User: The target is a stress responsive A/B barrel domain protein from unclassified Candidatus Fermentibacteria: MVRHVVMWKVRESGEPGAGPVNALRVKRALESLNGRIPGLKRLEVSVGRSSQPESSEIVLFSEFESMEALEGYREHPAHTAVLPIVRSVCSERRGVDYETD

The starting minibinder is: SKYVELSEGPGGFDEDEERIRVPPELAEELRRKLEELLEDFERFLERRRRAEEEGEGEEEEEELEEEQRRIFDGFWRFFEETLRRVREEMRRRH

Where does it sit?

Reply: Its first strand pairs with the target's R93–D97 strand, while two helices cover the sheet around target M7, V59 and F61. Every structure and outcome here is a computed prediction, not a measurement.

User: What does L34A+F75Y do?

Reply: In the first helix, L34 touches target V96 and Y98; in the second, F75 touches target M7 and V59. The pair ranks worse. A34 loses V96, while Y75 hydrogen-bonds to the target backbone but leaves V59. Those bonds may not repay the lost hydrophobic contact.

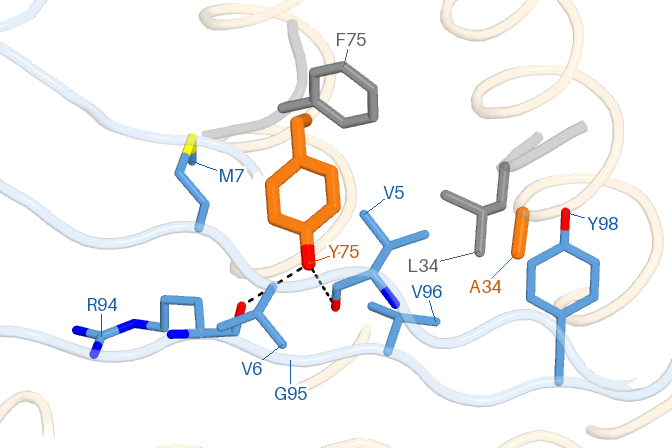
L34A+F75Y near target M7, V96 and Y98, with old side chains gray, new ones orange and target residues blue. In every panel, a dashed line is a polar contact in that particular model; a bond that most other predictions lack is treated as absent in the text.

User: And V4A+E8A?

Reply: On the binder's strand, V4 touches target Y98 and E8 forms a salt bridge with target R94. This ranks better and becomes the working design. Both interactions fade, but binder G11 and G12 gain backbone hydrogen bonds to the target, suggesting that the loop settles more snugly.

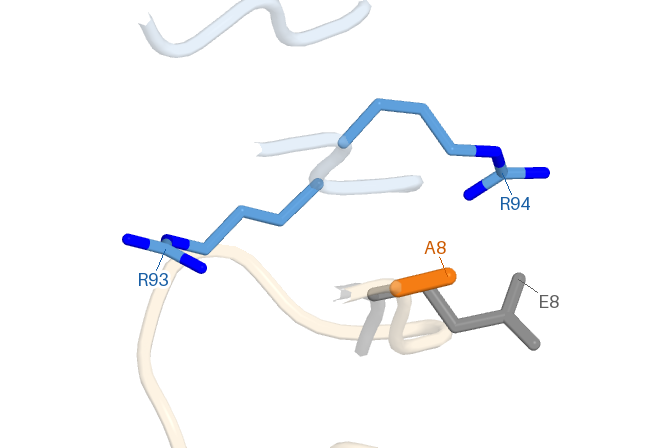
E8A beside target R93 and R94.

User: What about D14N+E17S?

Reply: Both sit in a loop by target R93, which D14 grazes and E17 pairs with by charge. The ranking is about the same, so the working design stays. N14 hydrogen-bonds to R93, perhaps compensating for the lost salt bridge.

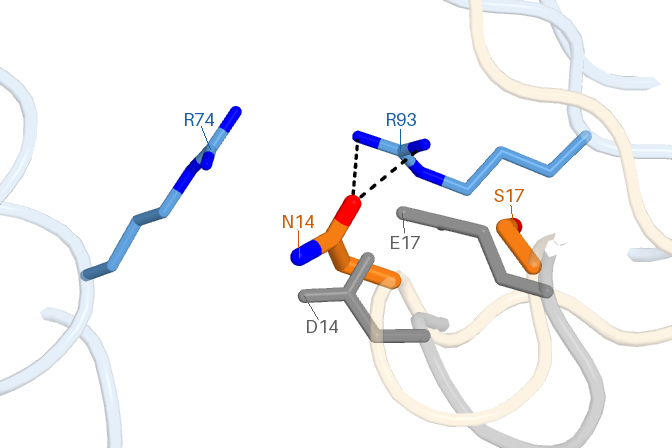
D14N+E17S near target R74 and R93.

User: How does E5P+L38H fare?

Reply: Strand residue E5 makes a backbone bond to target D97, and helical L38 nestles against target V5, F61 and Y98. It ranks far worse. P5 keeps a bond to D97, but binder Y3 loses its backbone pairing with target E99. H38 trades V5 and Y98 for target R3. Proline may distort the strand, and polar histidine may suit this greasy patch poorly.

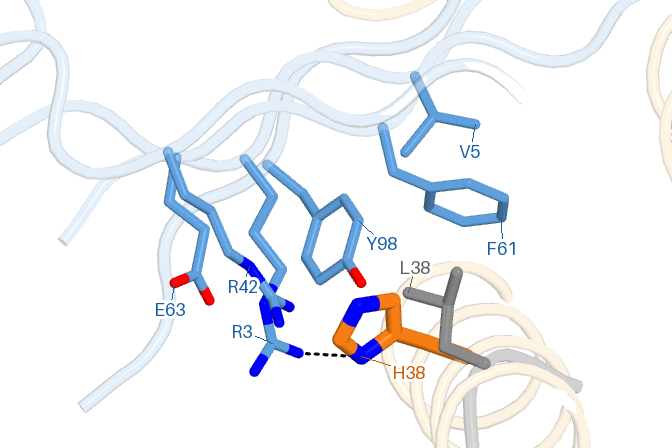
L38H among target R3, V5, F61 and Y98.

User: And Y3S+A8S?

Reply: Y3, just before the strand, touches target M67, D97 and E99; A8 touches target R94. The result ranks worse. S3 hydrogen-bonds to E99 but loses the ring's packing, a plausible cost. S8 still reaches R94, though binder G11 loses its backbone bond.

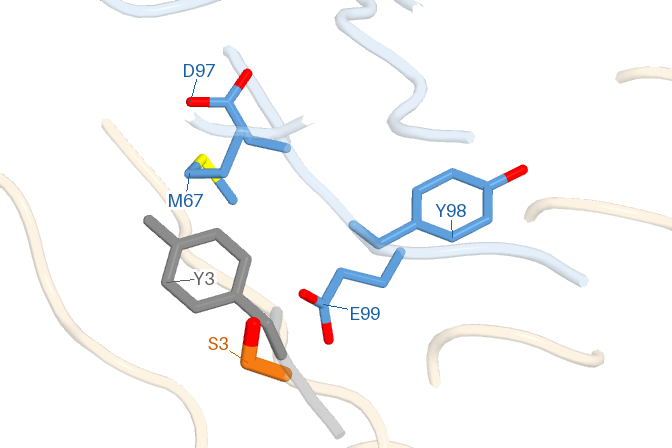
Y3S near target M67, D97 and E99.

User: What happens with E17R+F72Q?

Reply: E17 has its salt bridge to target R93, and F72, on the second helix, spans target M7, S46–G48, E57 and V59. This design ranks far worse. Q72 retains only M7 and G48, while R17 sits near target R74 and R93. Lost aromatic packing and charge repulsion could both contribute.

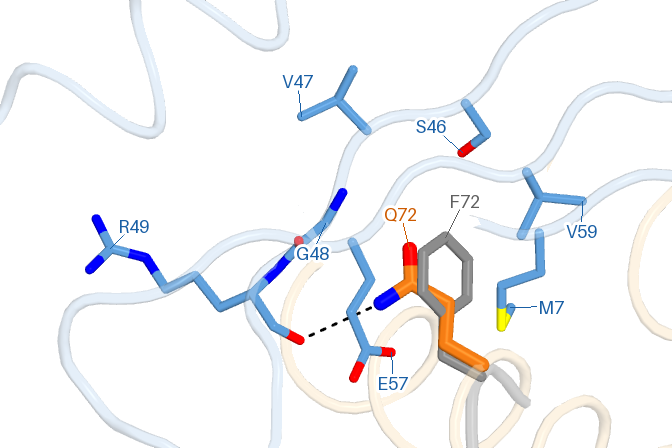
F72Q near target M7, G48 and V59.

User: What about E35D+F41Y?

Reply: Along the first helix, E35 touches target Y98, and F41 touches target S46 and V59. Together the mutations rank worse. D35 bonds to target R3 and Y98. Y41 hydrogen-bonds to S46 but leaves V59, and binder Q68 loses its S46 bond, so the hydroxyl may displace useful contacts.

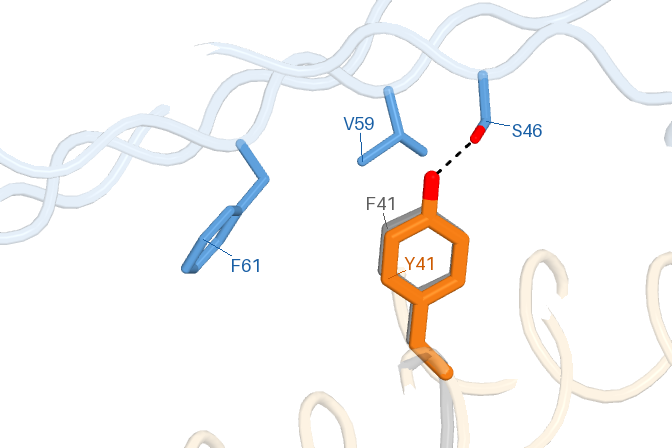
F41Y beside target S46, V59 and F61.

User: And E17K+F78Y?

Reply: E17 pairs with target R93, while helical F78 only brushes target V96. The step ranks worse. Neither new residue holds a target contact, and the binder's P10–G12 loop loses three backbone bonds. A positive charge near R93 may unsettle it, though F78Y could also matter.

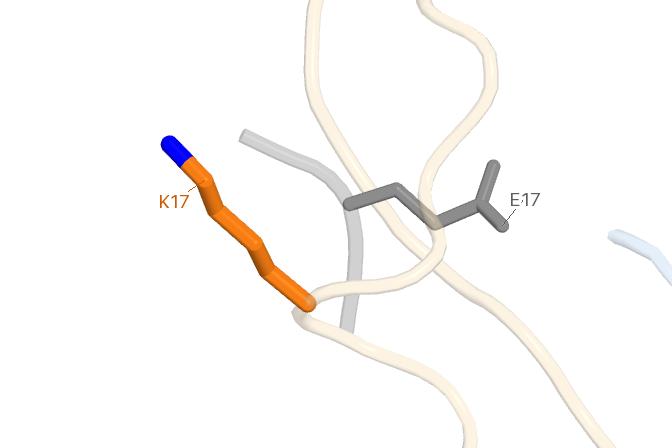
E17K with the old binder overlaid on the new pose and no target residue near enough to draw.

User: How about E35S+W76M?

Reply: E35 rests against target Y98; W76, on the second helix, reaches target M7, K9, E57 and R94. These rank worse. S35 hardly reaches Y98, and M76 keeps only M7 and R94. The smaller side chains probably leave the sheet less well covered.

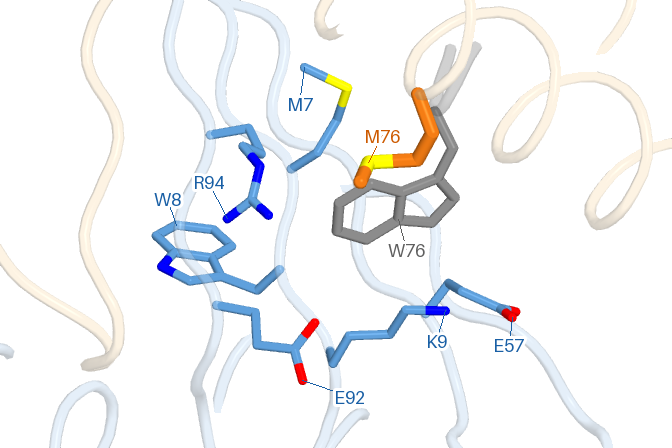
W76M near target M7, K9, E57 and R94.

User: What does R48E+E56A do?

Reply: Neither R48, in the first helix, nor E56, in a loop, has a lasting target contact. The pair ranks better and is the new working design. E48 hydrogen-bonds to target S46 and forms a salt bridge with target R49, while A56 makes no steady contact. Charge matching is the likely gain, although neither mutation is tested alone.

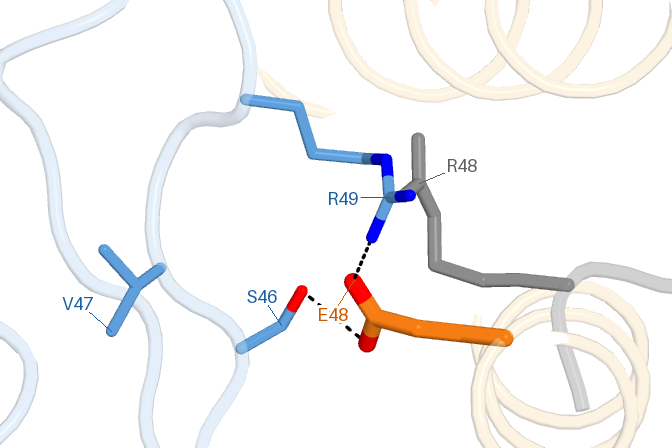
R48E beside target S46 and R49.

User: And F13Q+L38M?

Reply: Loop residue F13 touches target L83, and L38 touches target V5, F61 and Y98. The combination ranks worse. Q13 swaps L83 for a hydrogen bond to target R87. M38 loses Y98, as does binder E35. Histidine also lost Y98, so leucine's shape may fit this spot best.

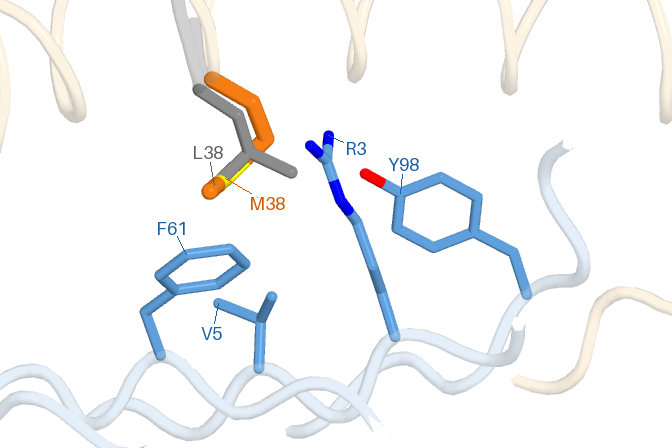
L38M among target V5, F61 and Y98.

User: What about E5M+L6I?

Reply: E5 bonds to the backbone of target D97, close to its negative charge, and L6 touches target V96. The ranking holds about level, leaving the working design unchanged. M5 keeps the bond without the repulsion, while I6 only skims V96. The effects may be small or may cancel.

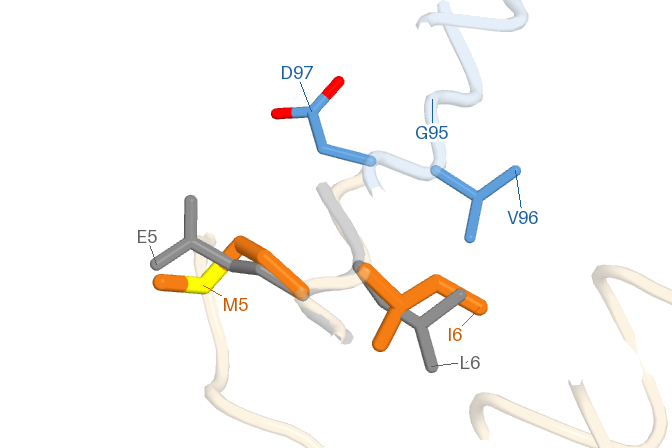
E5M+L6I along target G95, V96 and D97.

User: And F13Y+E65D?

Reply: F13 leans on target L83, and E65, in the second helix, on target S50. This ranks about the same and is not kept. Y13 retains L83 and adds target H79. D65 pairs with target R49, but binder E48 loses its bond to target S46, possibly offsetting the gains.

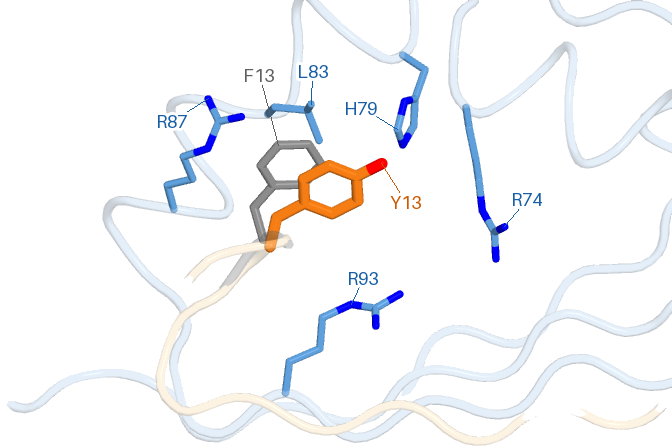
F13Y near target H79, L83 and R87.

User: How does A4G+G9A fare?

Reply: A4 lightly brushes target D97 and Y98; G9, ending the strand, bonds to target R93's backbone. It ranks worse. Those contacts persist, but binder P10, G11 and G12 each lose a backbone bond. The loop may need glycine's flexibility at 9, though G4 could also loosen the strand.

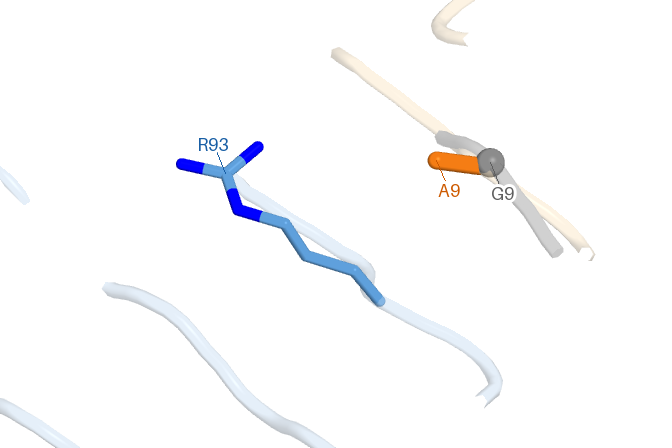
G9A beside target R93.

User: What about A4K+E61R?

Reply: A4 sits by target D97 and Y98, and E61, in the second helix, forms a salt bridge with target R49. The design ranks worse. K4 reaches Y98, but R61 has no steady partner, and binder E48 loses its bonds to target S46 and R49. The charge reversal probably disrupts that cluster.

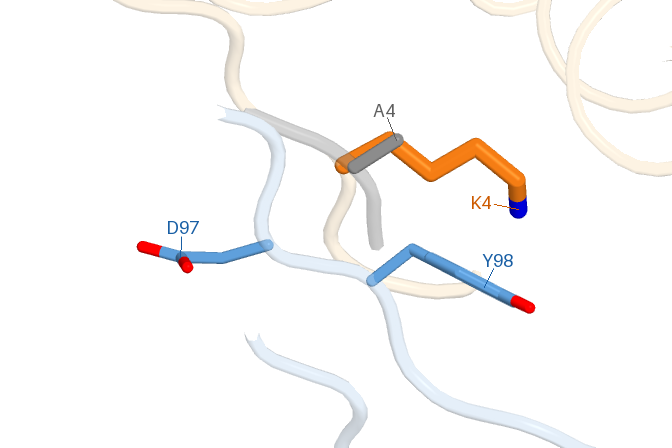
A4K near target D97 and Y98.

User: And A4E+E61R?

Reply: The starting contacts are the same: A4 grazing target D97 and Y98, E61 paired with target R49. This too ranks worse. E4 touches Y98, and R61 again loses the salt bridge. Since opposite charges at 4 both rank worse, the shared E61R is the likelier cause, though a long side chain at 4 might also hurt.

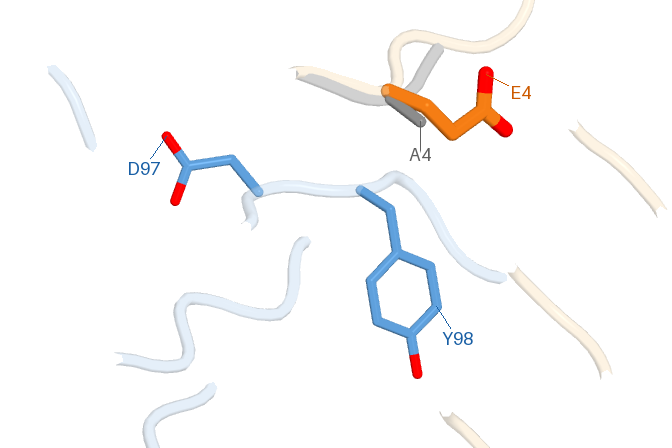
A4E near target D97 and Y98.

User: Which design is best overall, and what does this target want?

Reply: The best carries V4A+E8A+R48E+E56A and ranks far better than the start, with a confidently predicted interface: SKYAELSAGPGGFDEDEERIRVPPELAEELRRKLEELLEDFERFLERERRAEEEGAGEEEEEELEEEQRRIFDGFWRFFEETLRRVREEMRRRH

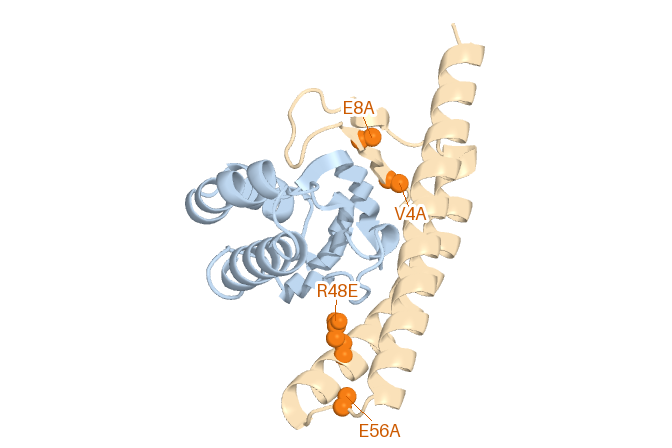
The final complex, with the target pale blue, the binder pale orange and mutated side chains as orange spheres.

Because the mutations come in pairs, individual roles remain inferences. The predictions favor backbone pairing from binder Y3 through G12, mainly along target C90–E99, with an aromatic at 3, alanines at 4 and 8, and glycine at 9.

Over the sheet, they favor hydrophobic side chains: binder L34 and L38 by target Y98, F41 by target V59 and F61, and F72, F75 and W76 around target M7. At the edges, they favor acidic binder residues 48 and 61 by target R49, and either phenylalanine or tyrosine at 13 against target L83.

They disfavor proline at 5, positive charges at 17 and 61, and smaller or more polar replacements in the hydrophobic core, even when these add hydrogen bonds.